Nanobody design against a nuclear transport factor 2 family protein

This site posed the problem of recognizing a largely greasy surface with few polar side chains to anchor to. On the target, a nuclear transport factor 2 family protein from Propionibacteriales, helices and a short loop presented methionines, a proline and aromatic rings, with charged residues nearby. A binder had to fit these nonpolar shapes while accommodating the exposed backbone between them. Nothing here was made or assayed, and all structures and binding outcomes were computed.

Target sequence: MEAAVNKQAAINGYAAFSAMDPEAAMKDISDSILWVVGGNNLLTGEYVGKQAVGDLWMKIVEKGFKTTPREFIAEGDKVVVLCDTELDGELGQTADVLSYDAEGKLVRFDTFGDEAVLDRVFPI

Starting nanobody: QVQLQESGGGLVQPGGSLRLSCAASGSITDFLNIGWYRQPPGKQREWVATIKITGITEYADSVKGRFAISRDNAKNTVYLQMNDLKPEDTAVYYCNAKNFLSSSWGQGTQVTVSS

Structure prediction before any mutation:
């Protein structure tokens, strides 16, 4: 979709996740979503589809995950979100890269900057 | 699939109290939100109270100050303490547990407030 529309979808999604509103958090997510977790931990891998993403989200929420977006930068089909994070009491920062389709649905999510924290919280 | 079982309903006079329990067959920490809904006679099911995985509680305006939701994670049980009950609180009360894509409902427990 247009960059401004994608940006607003990202803003709404982060707000809904922070509010623990499951329907709103999933509203703009594609059925074919690819969610990528890096690092060398129990969560590392690719998560395809809303069910896999929802299961992943429950695991990080159970460890006290919080994300506070500081800035949304939209261009083309992508939105980059700069976030302050907390996971299992550890503070961190991420850059999240969100890719949207022509219908304005999130089709790919990549996070950078969280691998060391994830490796410590979800050790192999 | 989690099973939810409500208990503690019954007949009570106006101004009385009841405590509802919702026992889960699995860990209640597997859910983002657990809440109570009610269906008054001849009306649609309406939200009453929610306890989030974070411990934050929320209430419908009609029950604020009279109802309190709580949980015991070790017993996998959520409670609804209902005080100062009124005839308009008469309903079948349902427990609901939600995650990001699904929800589970209990079978309901009848609460009747009648003089």
């Amino acid at each position: 979709m247009e960059a401004a529309v994608n940006k607003q979808a990202a803003i709404n999604g982060y707000a809904a996740f922070s509010a623990m509103d499951p329907e709103a958090a999933m509203k703009d997510i594609s059925d074919s979503i690819l969610w990528v977790v890096g690092g060398n931990n129990l969560l590392t891998g690719e998560y395809v589809g809303k069910q896999a993403v929802g299961d992943l989200w429950m695991k990080i929420v159970e460890k006290g995950f919080k994300t506070t977006p500081r800035e949304f930068i939209a261009e083309g089909d992508k939105v980059v979100v700069l976030c302050d994070t907390e996971l299992d009491g550890e503070l961190g920062q991420t850059a999240d890269v969100l890719s949207y389709d022509a219908e304005g649905k999130l089709v790919r999510f990549d996070t950078f900057g969280d691998e060391a924290v994830l490796d410590r919280v979800f050790p192999i | 699939q989690v099973q939810l079982q409500e208990s503690g309903g019954g007949l009570v006079q106006p101004g009385g109290s009841l405590r509802l329990s919702c026992a889960a067959s699995g860990s209640i920490t597997d859910f983002l939100n657990i809440g109570w809904y009610r269906q008054p006679p001849g009306k649609q099911r309406e939200w009453v109270a929610t306890i989030k995985i974070t411990g934050i509680t929320e209430y419908a305006d009609s029950v604020k100050g009279r109802f309190a939701i709580s949980r015991d994670n070790a017993k996998n049980t959520v409670y609804l303490q209902m005080n100062d009950l009124k005839p308009e609180d008469t309903a079948v009360y349902y427990c609901n547990a939600k995650n990001f894509l699904s929800s589970s409902w209990g079978q309901g427990t009848q609460v009747t407030v009648s003089s």

Residues are numbered sequentially along each chain, without an antibody numbering scheme. In the starting model, the nanobody's CDR1 and CDR2 lay against the target's A19 and M20 and the helix carrying M58, V61 and E62, while CDR3 reached in among F17, M26 and W57. Each trial applied two edits to the running best, initially this starting design. Edited residues always belong to the binder.

Trial 1. L32Y and F100Y placed tyrosines in CDR1 and CDR3. L32 had packed against the target's M20, P22 and M58, and F100 had occupied a pocket formed by the target's F17, P22, A25, M26, G54, W57 and M58. Predicted binding was much weaker, and neither edit was kept. The model gave no reliable placement for the binder. Burying a hydroxyl in the nonpolar pocket may have been costly, as may crowding a ring into position 32.

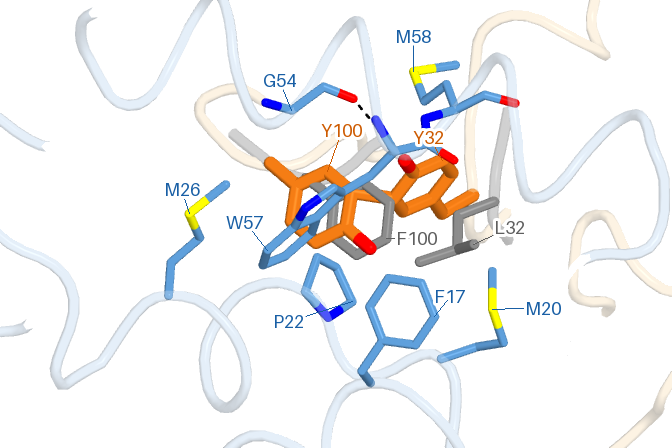
F100Y and L32Y are shown near target residues F17, M20, P22, W57 and M58, with old side chains gray, new ones orange and the target's residues blue. Here and below, any dashes link polar atoms that lie close in one sampled model; some don't hold up in repeat predictions, and the text doesn't count them.

Trial 2. L32Y was paired with N33K, both in CDR1. L32 had rested on the target's M20, P22 and M58, while N33 had hydrogen-bonded to the backbone of target M20. Predicted affinity fell sharply, so the starting design remained the running best. No dependable complex emerged. Tyrosine at 32 was common to both losses so far, but a lysine charge beside a nonpolar patch could also have been responsible.

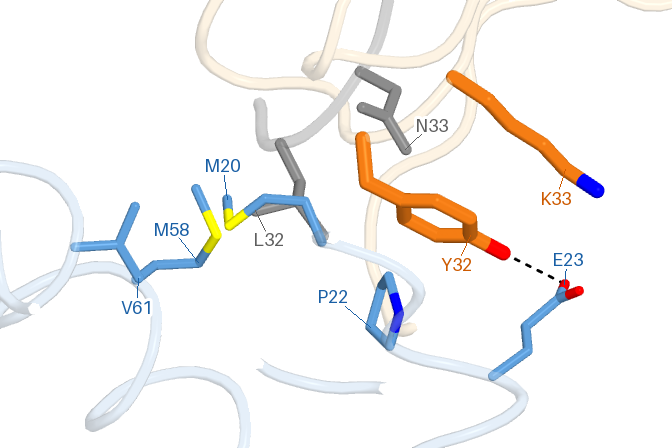
L32Y and N33K are shown with target residues M20, P22, E23, M58 and V61.

Trial 3. T29L and L32V enlarged one CDR1 side chain and shortened another. T29 had only grazed the target's M58 and E62, whereas L32 had packed on M20, P22 and M58. Predicted binding was reduced, and the pair was dropped. L29 stayed peripheral, and V32 kept the leucine's partners. Binder F100 exchanged target G54 for V61, and binder K98 met target P22. These shifts suggested a slightly different seating but did not clearly explain the loss.

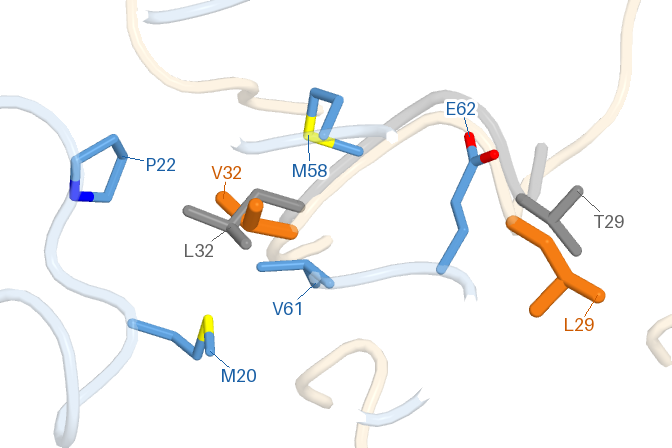
L32V and T29L are shown with target residues M20, P22, M58, V61 and E62.

Trial 4. T54M in CDR2 and F100M in CDR3 introduced methionines. T54 had brushed the target's M20, and F100 had filled the pocket around target F17 and W57. The result was a far lower predicted affinity, and both edits were discarded. The binder's position became uncertain. Methionine preserved nonpolar character at 100 but probably could not replace a broad, rigid ring, although the change at 54 may have contributed.

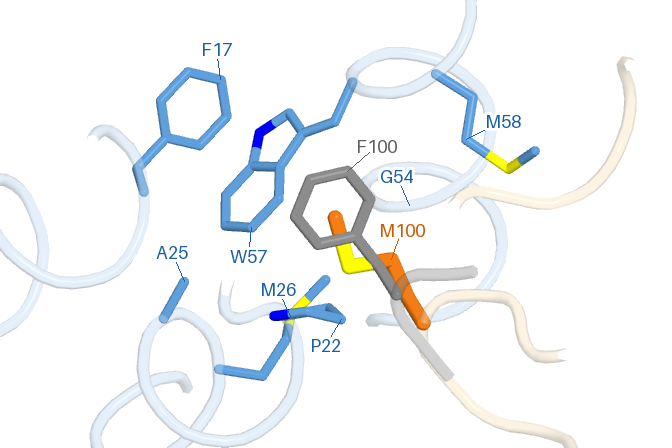
F100M is shown with target residues F17, P22, A25, M26, G54, W57 and M58.

Trial 5. L32M came with I53Y. L32 had contacted the target's M20, P22 and M58, and I53 in CDR2 had leaned on the target's helical V61. Predicted binding weakened greatly, leaving the running best as it was. There was no trustworthy pose to inspect. Both edits replaced compact, branched side chains with longer ones, which may have fitted poorly against this face of the target.

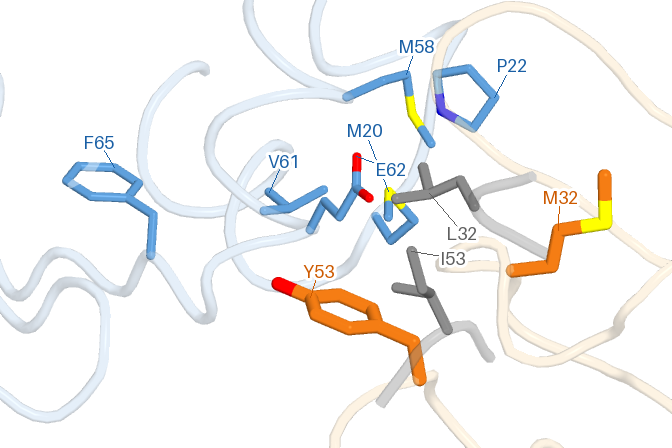
I53Y and L32M are shown with target residues M20, P22, M58, V61, E62 and F65.

Trial 6. K52H and I53R changed neighboring CDR2 residues. K52 had donated a hydrogen bond to the backbone of target A19, and I53 had packed on target V61. Predicted binding was heavily reduced, and the edits were set aside. The model could not settle on a complex. Histidine probably lacked lysine's reach to the backbone, while arginine put a charge where a nonpolar contact had been.

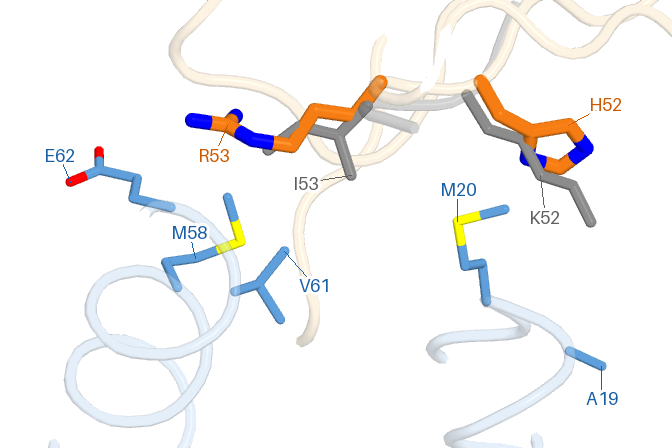
I53R and K52H are shown with target residues A19, M20, M58, V61 and E62.

Trial 7. N33W added a ring to CDR1 as F100L removed one from CDR3. N33 had bonded to the backbone of target M20, and F100 had sat in the pocket lined by target F17, W57 and M58. Predicted affinity was much lower, and neither change went forward. No well-defined binding arrangement was found. Leucine may have underfilled the pocket, and tryptophan may have been too bulky beside the target's loop.

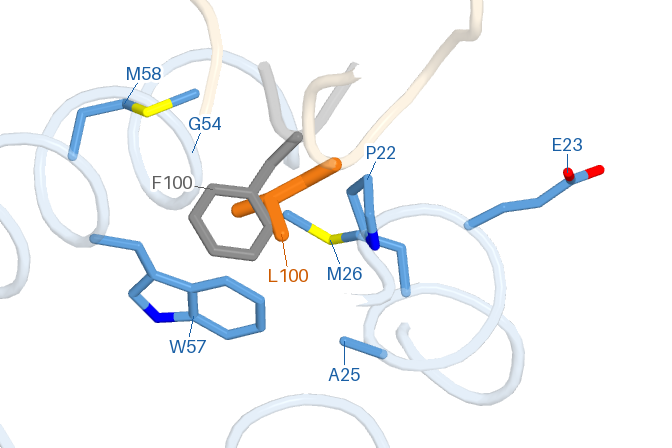
F100L is shown with target residues P22, E23, A25, M26, G54, W57 and M58.

Trial 8. T54R in CDR2 accompanied N99S in CDR3. T54 had made only glancing contact with target M20, while N99 had packed on target M58. Predicted binding was essentially unchanged, so the starting design was retained. R54 hydrogen-bonded to the backbone of target E62 and packed on G64, while S99 merely skimmed P22. The new contacts may have offset the lost packing, or neither position may have mattered much.

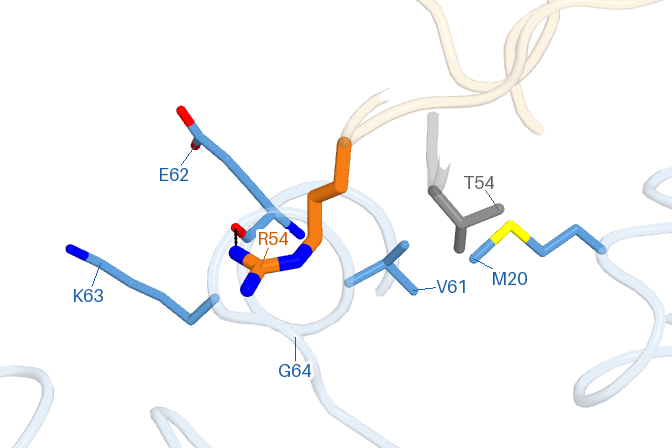
T54R is shown with target residues M20, V61, E62, K63 and G64.

Trial 9. T29N was combined with F100W. T29 had sat at the fringe of target M58 and E62, and F100 had occupied the pocket between the target's helices. Predicted binding improved, and this design became the running best. N29 remained marginal. W100 kept the target's F17, P22, A25, G54, W57 and M58, and reached M20 in place of M26. The larger ring system plausibly filled the pocket more fully, though it was never tried without T29N.

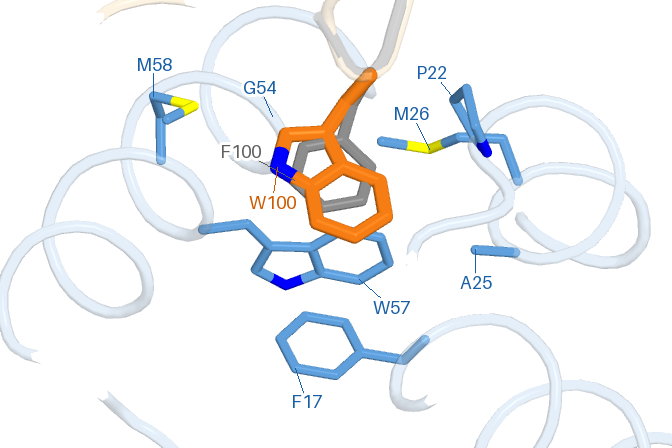
F100W is shown with target residues F17, P22, A25, M26, G54, W57 and M58.

Trial 10. L32F and T54A were made on the design carrying N29 and W100. There, L32 had packed on target P22 and M58, and T54 had lightly touched target M20. A large drop in predicted affinity followed, and the pair was rejected. F32 contacted M20, P22 and M58, A54 had no persistent partner, and binder I53 reached target E62. However, the hydrogen bonds from binder N33 and K52 to the target's backbone both disappeared. The ring may have pushed the binder away from the A19 and M20 stretch.

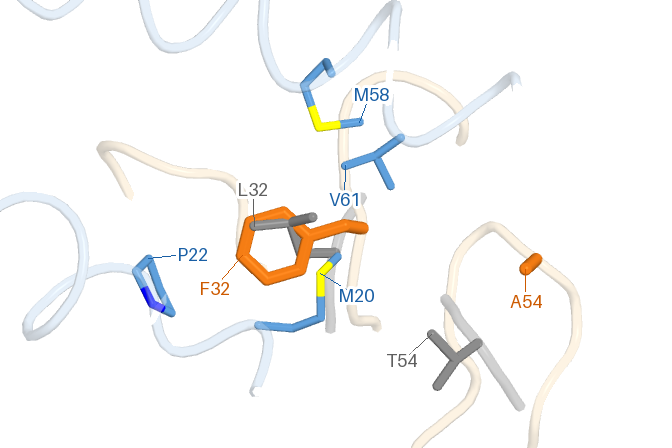
L32F and T54A are shown with target residues M20, P22, M58 and V61.

Trial 11. L32D and K52I put a charge into CDR1 and took one out of CDR2. L32 had lain against target P22 and M58, and K52 had bonded to the backbone of target A19. Predicted binding was far weaker, and the running best stood. The complex could not be modelled with confidence. Aspartate would have had to shed water against a greasy surface, and isoleucine's side chain could not donate a hydrogen bond, so either edit could have been costly.

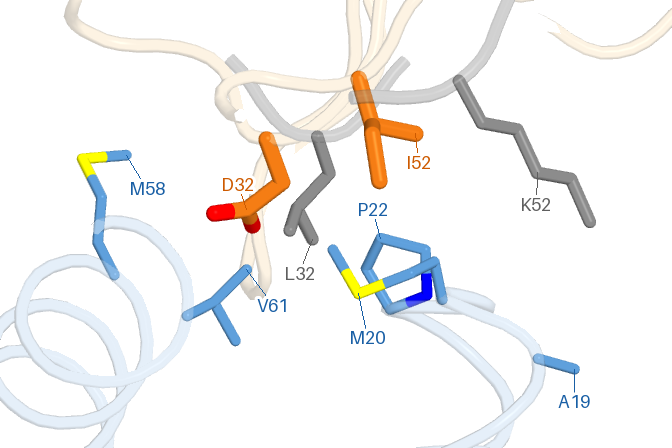
L32D and K52I are shown with target residues A19, M20, P22, M58 and V61.

Trial 12. L32V and T54V introduced valines in CDR1 and CDR2. L32 had packed on target P22 and M58, while T54 had scarcely met target M20. Predicted affinity stayed about level, and the edits were not adopted. V32 packed on M20 and P22, and V54 made no lasting contact. A small branched residue thus seemed tolerable at 32, suggesting that the loss in trial 3 depended on T29L or on the earlier background.

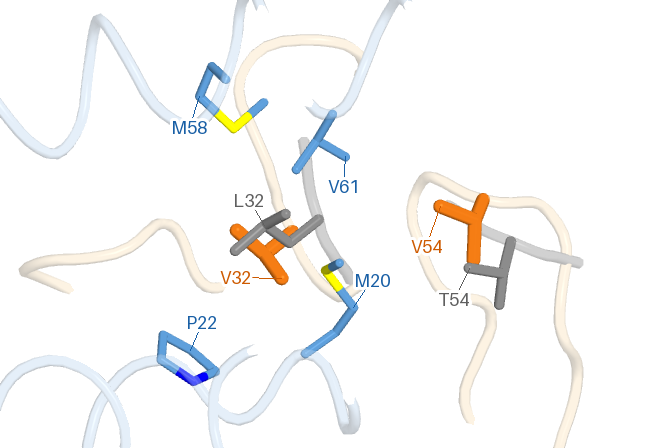
L32V and T54V are shown with target residues M20, P22, M58 and V61.

Trial 13. D30A and F31I altered adjacent CDR1 positions. D30 had held its negative charge near the target's E62, and F31 had grazed target M58. Predicted affinity was higher, and both edits entered the running best. A30 lightly touched M58 and E62, I31 remained at the edge of M58, and binder L32 lost its packing on M58. With no new packing to account for the gain, relief of charge repulsion was the likeliest cause, although F31I could have helped.

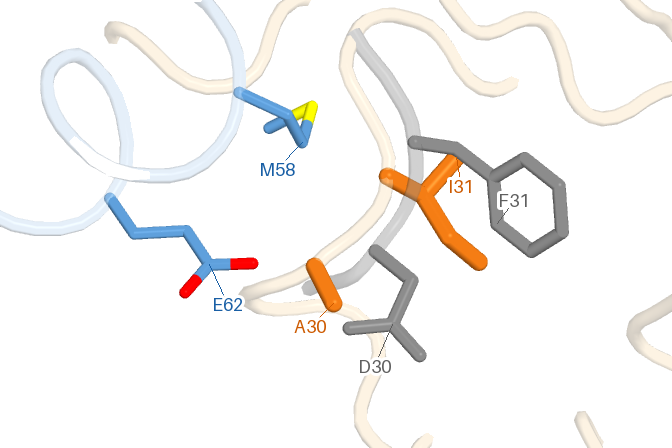
D30A and F31I are shown with target residues M58 and E62.

Trial 14. K52L and L101K swapped residue types between CDR2 and CDR3. K52 had bonded to the backbone of target A19, and L101 had packed on target M26, K50 and Q51. Predicted binding was markedly reduced, and the swap was abandoned. L52 packed on M20 without the hydrogen bond, and binder T54 lost the packing it had by then made on M20. K101 kept the leucine's partners but brought a positive charge toward target K50. Both the missing bond and the like charges were plausible penalties.

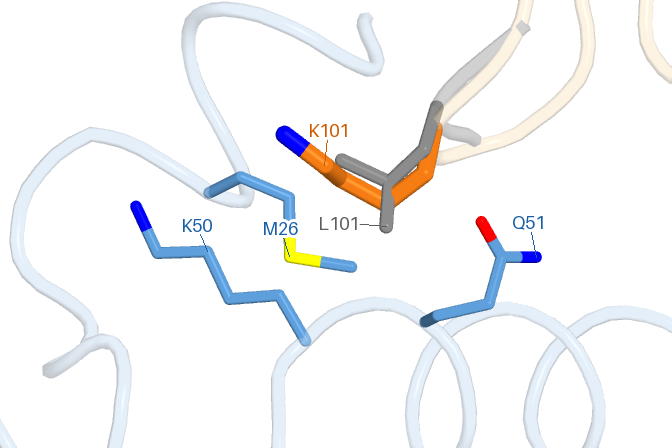
L101K is shown with target residues M26, K50 and Q51.

Trial 15. N33L in CDR1 was joined by L101I in CDR3. N33 had hydrogen-bonded to the backbone of target M20, and L101 had rested on target M26, K50 and Q51. Predicted binding was stronger, and the pair was carried forward. L33 packed on target P22, while I101 kept the same partners. Binder L32 regained target M58, and binder K52 added packing on target M20. Closer nonpolar packing apparently outweighed the lost hydrogen bond, though the credit could not be divided between the edits.

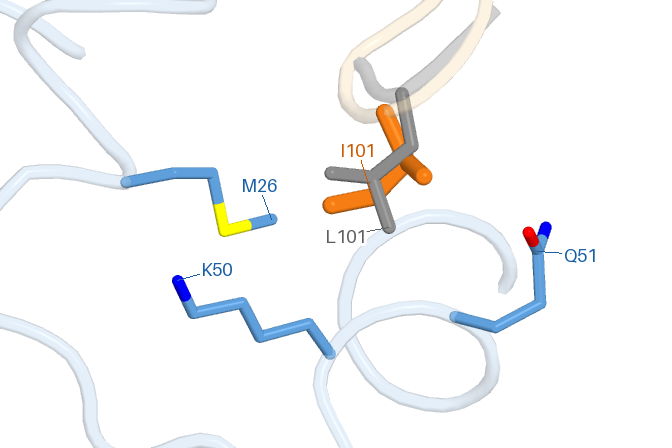
L101I is shown with target residues M26, K50 and Q51.

Trial 16. L33Y and I53L were applied to that design. L33 had packed on target P22, and I53 on target M20 and V61. Predicted affinity was lower, and neither edit was retained. Y33 packed on M20 and hydrogen-bonded to its backbone, and binder K98 met target P22. Meanwhile L53 only skimmed M58 and V61, and binder K52 lost both its A19 hydrogen bond and its M20 packing. The new bond seemingly did not make up for a loosened CDR2.

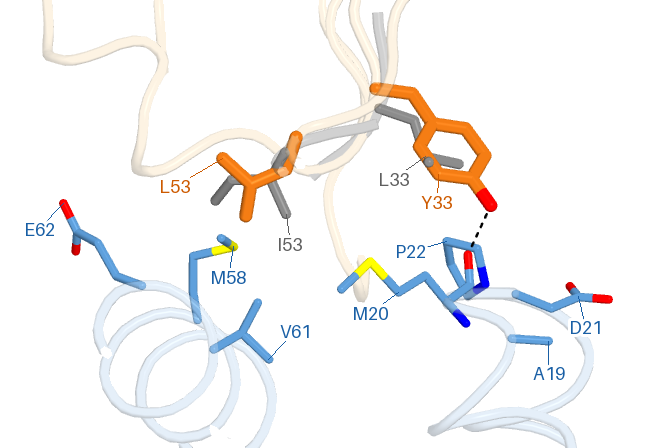
L33Y and I53L are shown with target residues A19, M20, P22, M58, V61 and E62.

The best design overall came from trial 15 and carried T29N, D30A, F31I, N33L, F100W and L101I. Its predicted binding was much stronger than that of the start, and its interface was modelled with confidence.

Final nanobody: QVQLQESGGGLVQPGGSLRLSCAASGSINAILLIGWYRQPPGKQREWVATIKITGITEYADSVKGRFAISRDNAKNTVYLQMNDLKPEDTAVYYCNAKNWISSSWGQGTQVTVSS

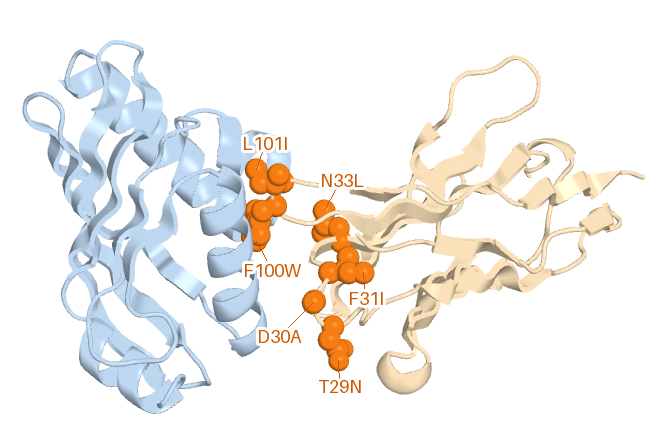
The whole final complex is shown with the target pale blue, the binder pale orange and the side chains that differ from the start as orange spheres.

Although edits always came in pairs, the predictions favored a consistent chemistry. Binder position 100 carried the center of the interface and did best with tryptophan in the pocket around target F17, P22, W57 and M58. Designs with tyrosine, methionine or leucine there all lost a reliable pose. Around it, branched nonpolar side chains suited the target: leucine at 32 on M20, P22 and M58, leucine at 33 on P22, isoleucine at 53 on M20 and V61, and isoleucine at 101 on M26, K50 and Q51.

The polar contact most worth preserving ran from binder K52 to the backbone of target A19, since every design that replaced the lysine or lost that bond had weaker predicted binding. The bond from position 33 to the backbone of target M20 appeared dispensable, and positions 54 and 99 tolerated some change. The predictions argued against rings or charges at 32, 33 and 53, an acid at 30 near target E62, and a positive charge at 101 near target K50.